Designing a minibinder for 3-dehydroquinate dehydratase 1

The target is 3-dehydroquinate dehydratase 1: MSNIIIVINGPNLNMLGKREPGIYGGKTLKDIENDCVNAGADLGFSVEFRQSNHEGVLVDWLHEAGERAAGVVINPGAYSHTSIALHDAIRAISTPVVEVHISNIHAREEFRHKSMVSPAAKGMICGFGPYGYVMALHALKNITA

The starting binder is: GENKPYDILNKNEGVLAIIMDADEELAEALMELVKKFGFKALVELLASEEAEKIFEEGGEDFNKKMKEFAKKFMKELEKKQ

Co-folded model of the target and the binder:
Amino acid sequence: MSNIIIVINGPNLNMLGKREPGIYGGKTLKDIENDCVNAGADLGFSVEFRQSNHEGVLVDWLHEAGERAAGVVINPGAYSHTSIALHDAIRAISTPVVEVHISNIHAREEFRHKSMVSPAAKGMICGFGPYGYVMALHALKNITA
Amino acid sequence: GENKPYDILNKNEGVLAIIMDADEELAEALMELVKKFGFKALVELLASEEAEKIFEEGGEDFNKKMKEFAKKFMKELEKKQ
Repeated sequence: MSNIIIVINGPNLNMLGKREPGIYGGKTLKDIENDCVNAGADLGFSVEFRQSNHEGVLVDWLHEAGERAAGVVINPGAYSHTSIALHDAIRAISTPVVEVHISNIHAREEFRHKSMVSPAAKGMICGFGPYGYVMALHALKNITA
Repeated sequence: GENKPYDILNKNEGVLAIIMDADEELAEALMELVKKFGFKALVELLASEEAEKIFEEGGEDFNKKMKEFAKKFMKELEKKQ
């Protein structure tokens, strides 16, 4: 049985906390990776943490997760709102996928209010800042138990 | 679905949306709940009548009220153990 969780981050998330620290204390994506690895280990998971600005790379990683991972946490960035490709990739695999967003996307621009990803996923967690990732790991523990 | 901060989707279709504009203190309190009582406890808290009232009221005190409710909710769970 796989204990691997792949945490996938979409475009621009590599810039988190590097230029102008936000309301979440300036955590970088590396800080979030460390949080996920540590929380994952406590839950019995081996966390692999990735980021790409390229939609096709995110699709390929979802396909890979379908073959070798117990679950996926995905923050698709802007592709959440536009990507039928990510939607279809998630539907093509049996691996549970939980979507996360650091901010409350429903308090932002109207074009961010819809996710193409969440209807294909097991659920969505948004607006909890970096804690949303760890909450998603706990959700996957509940789903995979 | 609705584009509200707490739109929770039908679990029977495998979709659960947890949407909140949480400050760091509220997020920490909810994470403490999850660590101690599991993810299901967070779902139960957010689906409760009390949480629904806090979401409907909204406003500047949303984070404070939700944090206080989460702490109360945890105390009640501890009594049932």

Every structure and binding outcome described here is computed rather than measured.

Problem: The first trial makes two edits to the starting binder, our initial working design: Lys4Asn and Val34His. Lys4, in a loop, has no lasting target contact, while Val34, in the first helix, rests against the target's His138. What happens to binding?

Solution: The pair is predicted to weaken binding greatly and is dropped. The variant cannot be placed reliably on the target. A polar ring may suit position 34 less than a nonpolar branch, though the edits are not tested separately.

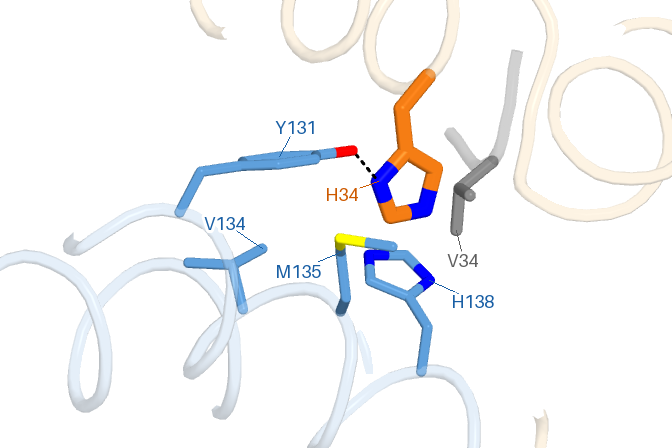
Val34His near the target's Met135 and His138, with the old side chain gray, the new one orange and target residues blue. The close-ups each come from a single predicted structure, whose polar contacts are dashed; the text follows the consensus of the predictions, so the two can differ.

Problem: Lys40, in the binder's second helix, only grazes the target's Asn142. What does Lys40Gln do?

Solution: Predicted binding is essentially unchanged, so lysine stays. Glutamine also just brushes Asn142, and the binder's Ala27 gains contact with the target's Phe128. The positive charge seems to contribute little.

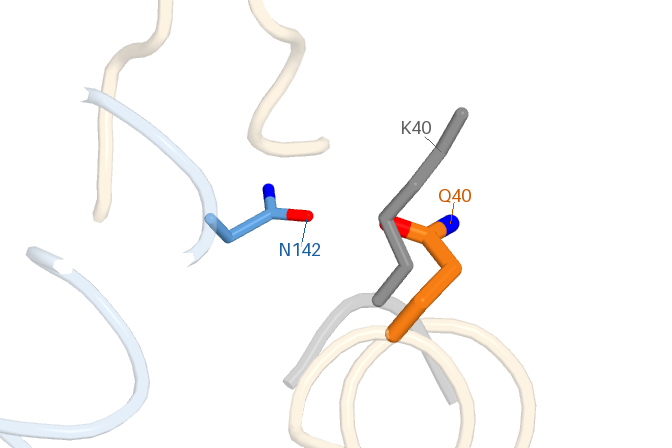
Lys40Gln beside the target's Asn142.

Problem: The binder's loop residue Met20 forms a backbone hydrogen bond with the target's Cys126 and lies against its Phe128. How does Met20Arg fare?

Solution: This variant is expected to be a much weaker binder and is set aside. No dependable bound arrangement emerges. Arginine offers the same backbone, so the likely trouble is a charged group where methionine covers an aromatic ring.

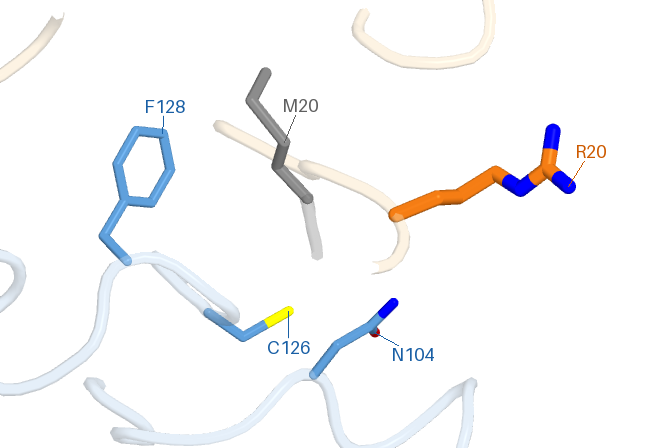
Met20Arg with the target's Asn104, Cys126 and Phe128.

Problem: Phe39, in the binder's second helix, nestles against the target's Ile125, His138 and Ala139. What follows from Phe39Ser?

Solution: The predicted effect is strongly negative, and phenylalanine stays. The binder's placement becomes uncertain, probably because small, polar serine cannot fill the largely nonpolar space the ring occupies.

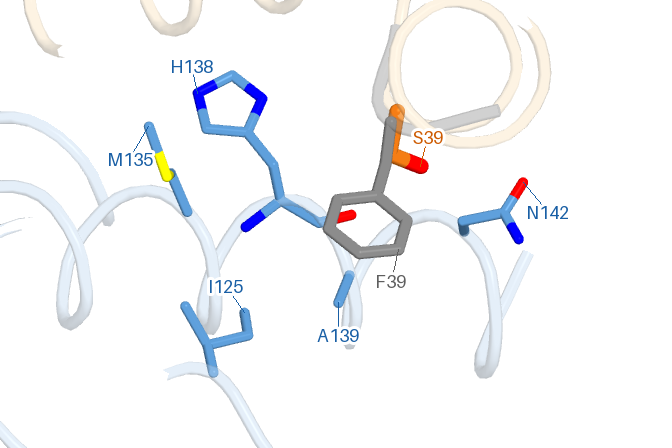
Phe39Ser, overlaid on the earlier pose, near the target's Ile125, His138 and Ala139.

Problem: Suppose that same ring is edited by Phe39Tyr, while Lys40Glu reverses the charge next to the target's Asn142. What would you expect?

Solution: Together they are predicted to weaken binding, and neither is kept. There is no trustworthy complex to inspect. Tyrosine's hydroxyl may be awkward to bury, but the new negative charge could also be responsible.

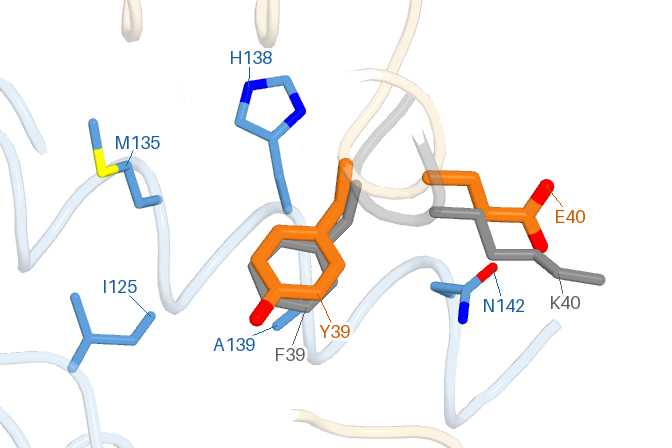
Phe39Tyr and Lys40Glu near the target's Ile125, His138 and Asn142.

Problem: In the binder's second strand, Ile18 pairs its backbone with the target's Met124 and Cys126 and touches Phe128. Its neighbour Ile19 meets the target's His106, Met124 and Cys126. What comes of Ile18Arg with Ile19Leu?

Solution: A far weaker binder is expected, so both are discarded. The strand pairing can no longer be modelled with confidence. Charge beside the target's Phe128 is a plausible cause, although leucine's different branching may contribute.

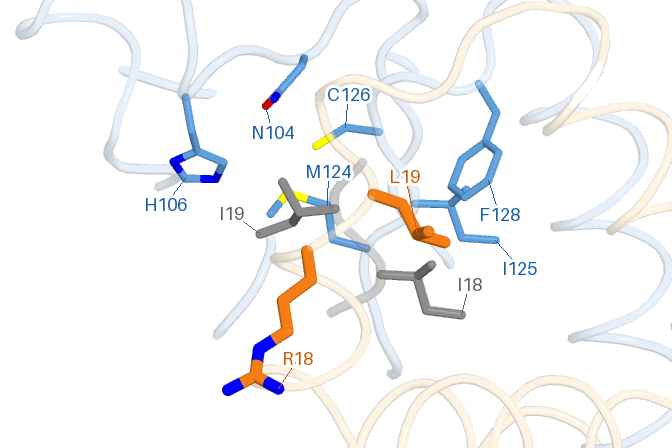
Ile18Arg and Ile19Leu, overlaid on the earlier pose, near the target's Met124, Cys126 and Phe128.

Problem: Ala27, in the binder's first helix, touches the target's Tyr131, and the binder's Lys40 skims the target's Asn142. How do Ala27Gly and Lys40Glu do together?

Solution: Their predicted effect is negative, and the working design stands. How this variant would sit is unclear. Glycine removes a contacting methyl group and may loosen the helix, but its share cannot be separated from glutamate's.

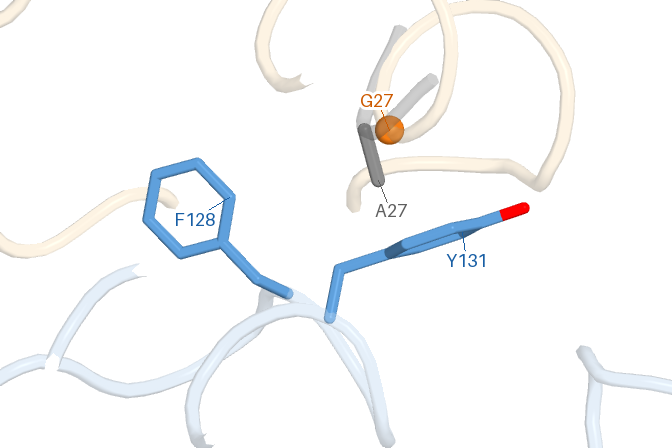
Ala27Gly with the target's Phe128 and Tyr131.

Problem: Val15, in the binder's second strand, makes only glancing contact with the target's Ala121 and Lys122. Does Val15Tyr change anything?

Solution: The predicted effect is neutral, and valine is retained. Tyrosine does settle against the target's Gly123, so a new contact need not bring a predicted gain.

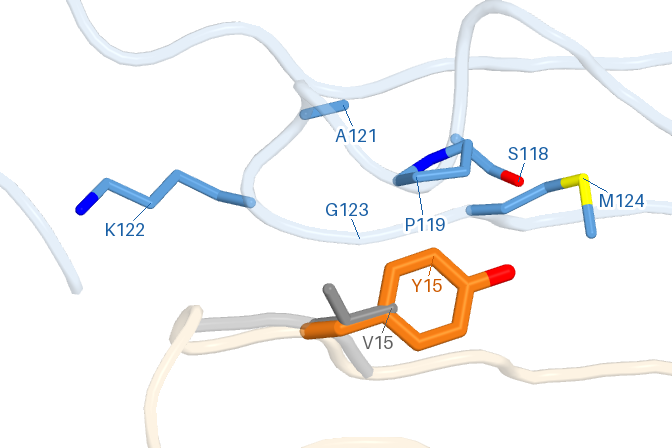
Val15Tyr near the target's Ala121, Lys122 and Gly123.

Problem: Further along that strand, Ala17 scarcely reaches the target's Met124. What about Ala17Val?

Solution: Binding is predicted to stay about the same, and the edit is not adopted. Valine hardly touches Met124 either, perhaps because its short branches add little reach.

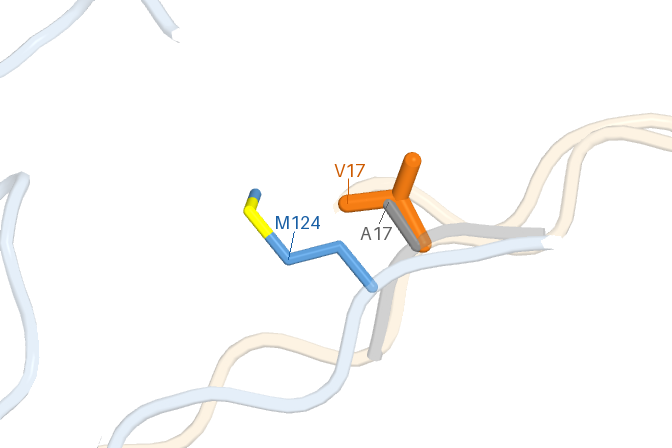
Ala17Val beside the target's Met124.

Problem: The binder's loop residue Ala22 shares a backbone hydrogen bond with the target's Gly127 and touches its Phe128. What if Ala22Gly accompanies Phe39Tyr, at the ring facing the target's Ile125, His138 and Ala139?

Solution: The combination is predicted to weaken binding sharply and is rejected. No bound position is well defined. Both trials containing Phe39Tyr lose ground, which casts suspicion on the hydroxyl without isolating it. Glycine may also make the loop too flexible.

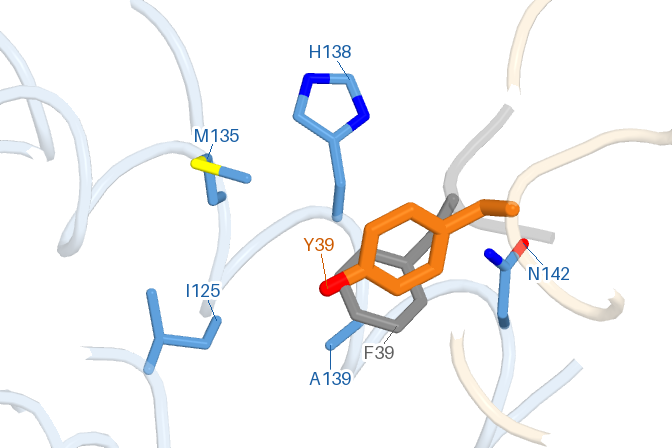
Phe39Tyr among the target's Ile125, His138 and Ala139.

Problem: In the binder's first helix, Ala27 meets the target's Tyr131 and Leu30 meets the target's Phe128. What do Ala27Glu and Leu30Phe bring?

Solution: We expect a much weaker binder, and neither edit carries forward. Its contacts cannot be read reliably. Both side chains grow, so crowding against the target's rings is plausible, as is a cost for burying glutamate.

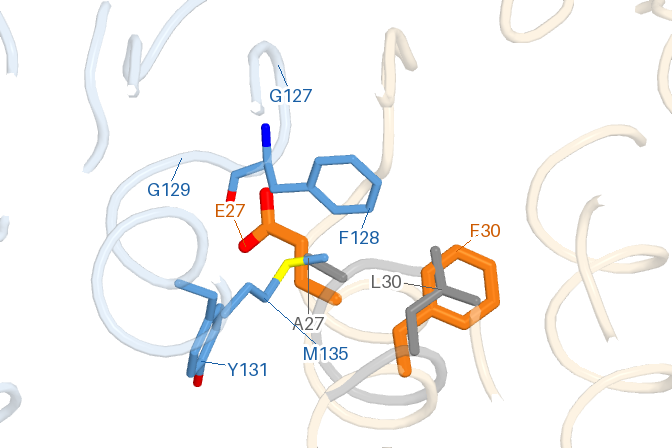
Ala27Glu and Leu30Phe near the target's Phe128 and Tyr131.

Problem: Phe39Leu offers a different hydrophobic side chain to the target's Ile125, His138 and Ala139. How does it compare with the ring?

Solution: The predicted effect is large and negative, so Phe39 remains. The leucine variant finds no convincing fit. Since serine also loses heavily, the site seems to need phenylalanine's size and flat shape as well as its nonpolar character.

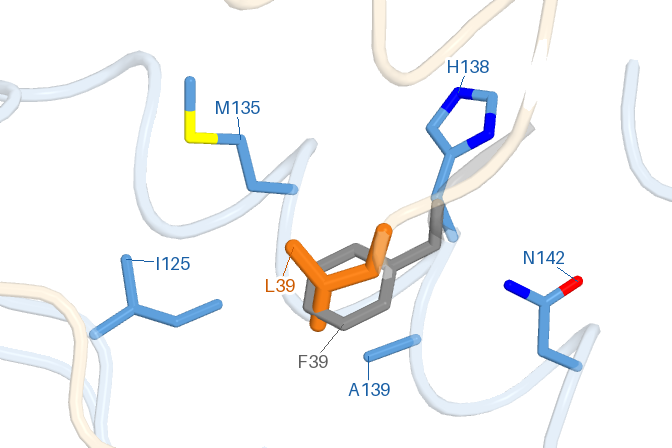
Phe39Leu facing the target's Ile125, His138 and Ala139.

Problem: Ile18Gln alters the strand residue that pairs with the target's Met124 and Cys126 and touches Phe128. Lys35Arg alters a first-helix residue that just brushes the target's His138. Which way does this trial go?

Solution: It is predicted to weaken binding severely, and both edits are left behind. The complex is too uncertain to describe. As with arginine at position 18, the likelier cause is a polar group replacing hydrocarbon beside the target's Phe128, though each trial includes a second edit.

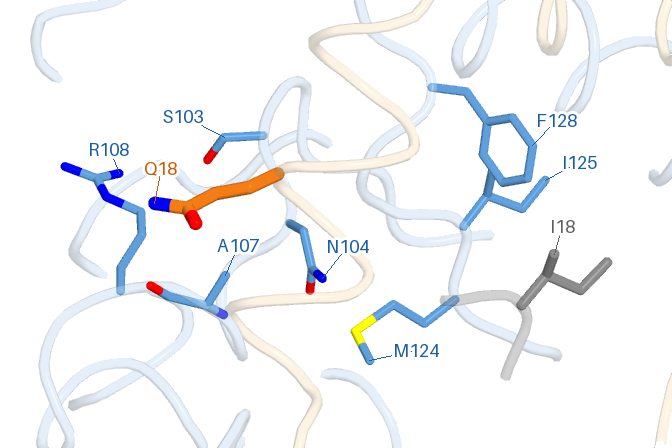
Ile18Gln, overlaid on the earlier pose, near the target's Met124, Ile125 and Phe128.

Problem: The binder's loop residue Asp21 lies against the target's Asn104. What results from Asp21Ser with Phe39Thr, opposite the target's Ile125, His138 and Ala139?

Solution: This design is expected to be a far weaker binder and is not kept. Its docking is unresolved. Losing the ring could suffice, judging by the single edits at position 39, so we learn little about Asp21.

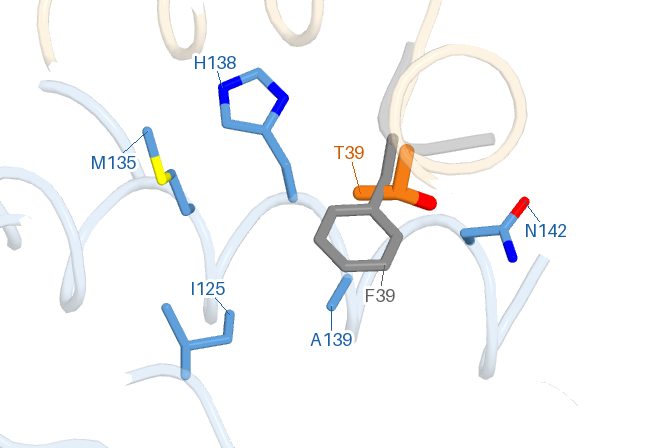
Phe39Thr, overlaid on the earlier pose, with the target's Ile125, His138 and Ala139.

Problem: Return to the binder's Ala17, at the fringe of the target's Met124. What does Ala17Arg do?

Solution: It is predicted to strengthen binding and joins the working design. Arginine now lies against Met124. Its long hydrocarbon stem probably spans a gap that alanine and valine cannot, while its charged tip can remain in water.

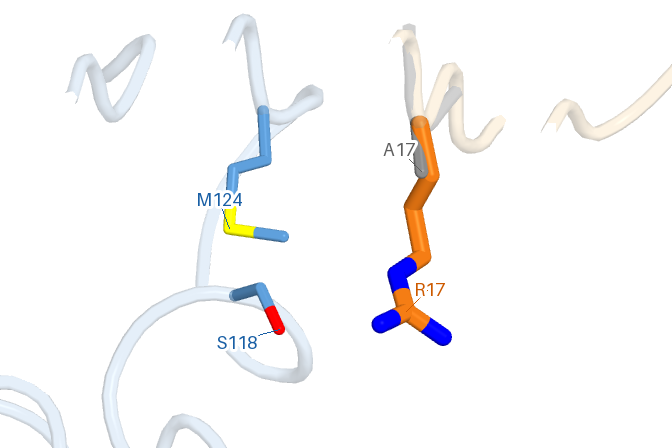
Ala17Arg with the target's Ser118 and Met124.

Problem: Leu16, in the binder's second strand, makes backbone hydrogen bonds with the target's Lys122 and Met124, while the binder's Leu30 leans on the target's Phe128. How do Leu16His and Leu30Trp fare?

Solution: Against the working design with Arg17, the predicted effect is negative, and both leucines stay. No clear binding mode appears. Histidine may be too polar for its surroundings, or tryptophan too bulky, as phenylalanine may be at position 30.

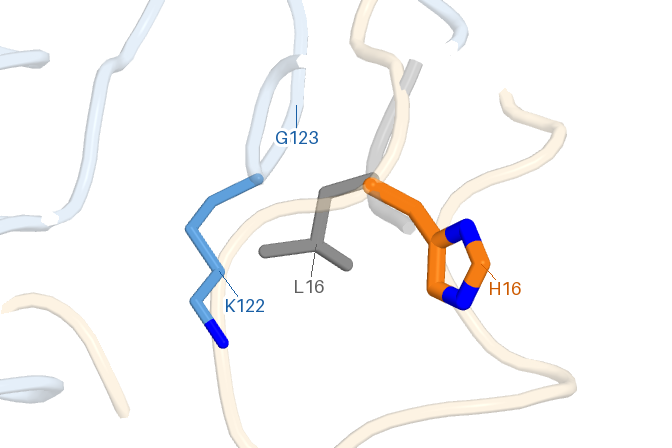
Leu16His near the target's Lys122 and Gly123.

Problem: In the working design, strand residue Ile19 touches the target's Met124 and Cys126, and helix residue Val34 touches the target's His138. What happens when Ile19Val removes a carbon and Val34Ile adds one?

Solution: The result is expected to be a much stronger binder, and both edits carry forward. Val19 keeps the target's Cys126 and trades Met124 for His106, while Ile34 reaches the target's Met135 as well as His138. Isoleucine may fill a nonpolar gap and valine may ease the strand's fit, but neither can be credited alone.

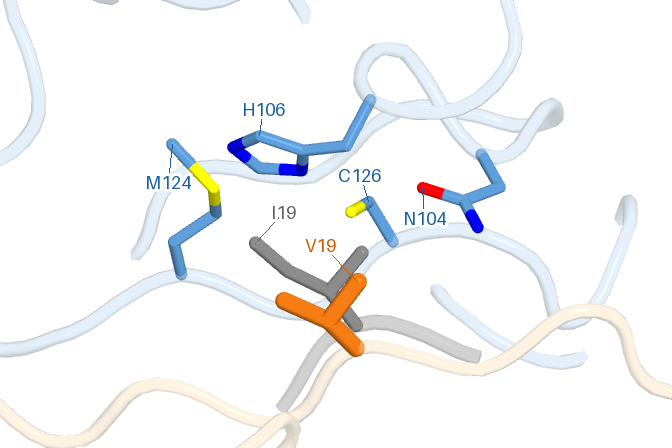
Ile19Val among the target's His106, Met124 and Cys126.

Problem: Asn10, in the binder's first strand, has no consistent target contact, and Leu16 bonds through its backbone to the target's Lys122 and Met124. What do you expect of Asn10Asp with Leu16Phe?

Solution: The pair is predicted to strengthen binding and is adopted. Phe16 keeps those backbone bonds and adds packing against the target's Val98, Gly123, Met124, Ile125 and Ala139. Asp10 still has no regular partner, and Val19 loses touch with the target's His106. The ring filling a hydrophobic hollow is the likely explanation, although no trial isolates it.

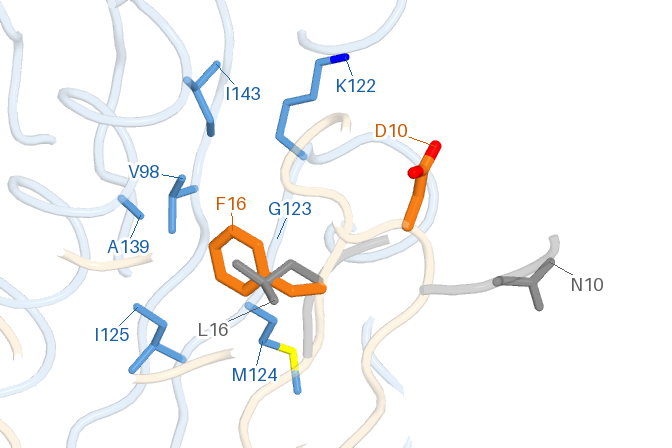
Leu16Phe and Asn10Asp, with the target's Val98, Met124, Ile125 and Ala139.

The best design carries Asn10Asp, Leu16Phe, Ala17Arg, Ile19Val and Val34Ile. It has a confidently modelled interface and is expected to be a much stronger binder than the start: GENKPYDILDKNEGVFRIVMDADEELAEALMELIKKFGFKALVELLASEEAEKIFEEGGEDFNKKMKEFAKKFMKELEKKQ

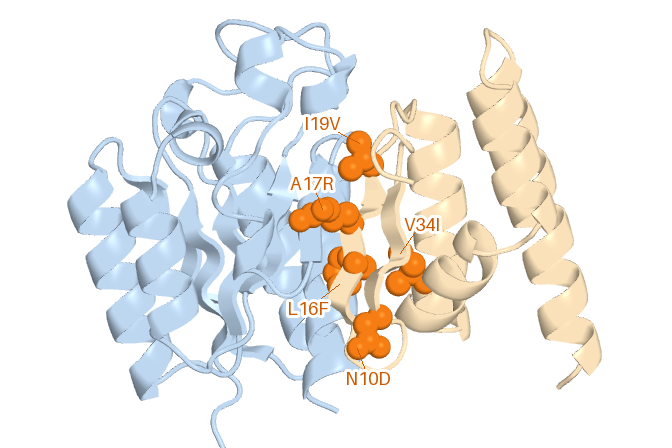
The final complex, with the target pale blue, the binder pale orange and side chains that differ from the start as orange spheres.

What, then, does this target want? The predictions favor a binder strand and loop whose backbone, at positions 16, 18, 20 and 22, hydrogen bonds to the target's Lys122, Met124, Cys126 and Gly127. Nonpolar side chains surround this pairing. The binder's Ile18, Met20, Ala22 and Leu30 cover the target's Phe128, while its Ala27, Glu28 and Met31 meet the target's Tyr131, with the glutamate supplying a hydrogen bond.

Single edits argue for phenylalanine at binder position 39, methionine over arginine at 20, and a long side chain such as arginine at 17. Paired edits support an aromatic ring at 16, valine at 19 and isoleucine at 34. Tyrosine at 15 and glutamine at 40 make little predicted difference.

The predictions disfavor smaller replacements for the binder's Phe39 and charged or polar side chains against the target's Phe128. Less certainly, because the edits come in pairs, they also disfavor glycine at binder positions 22 and 27, glutamate at 27 and 40, large rings at 30, histidine at 34 and tyrosine at 39.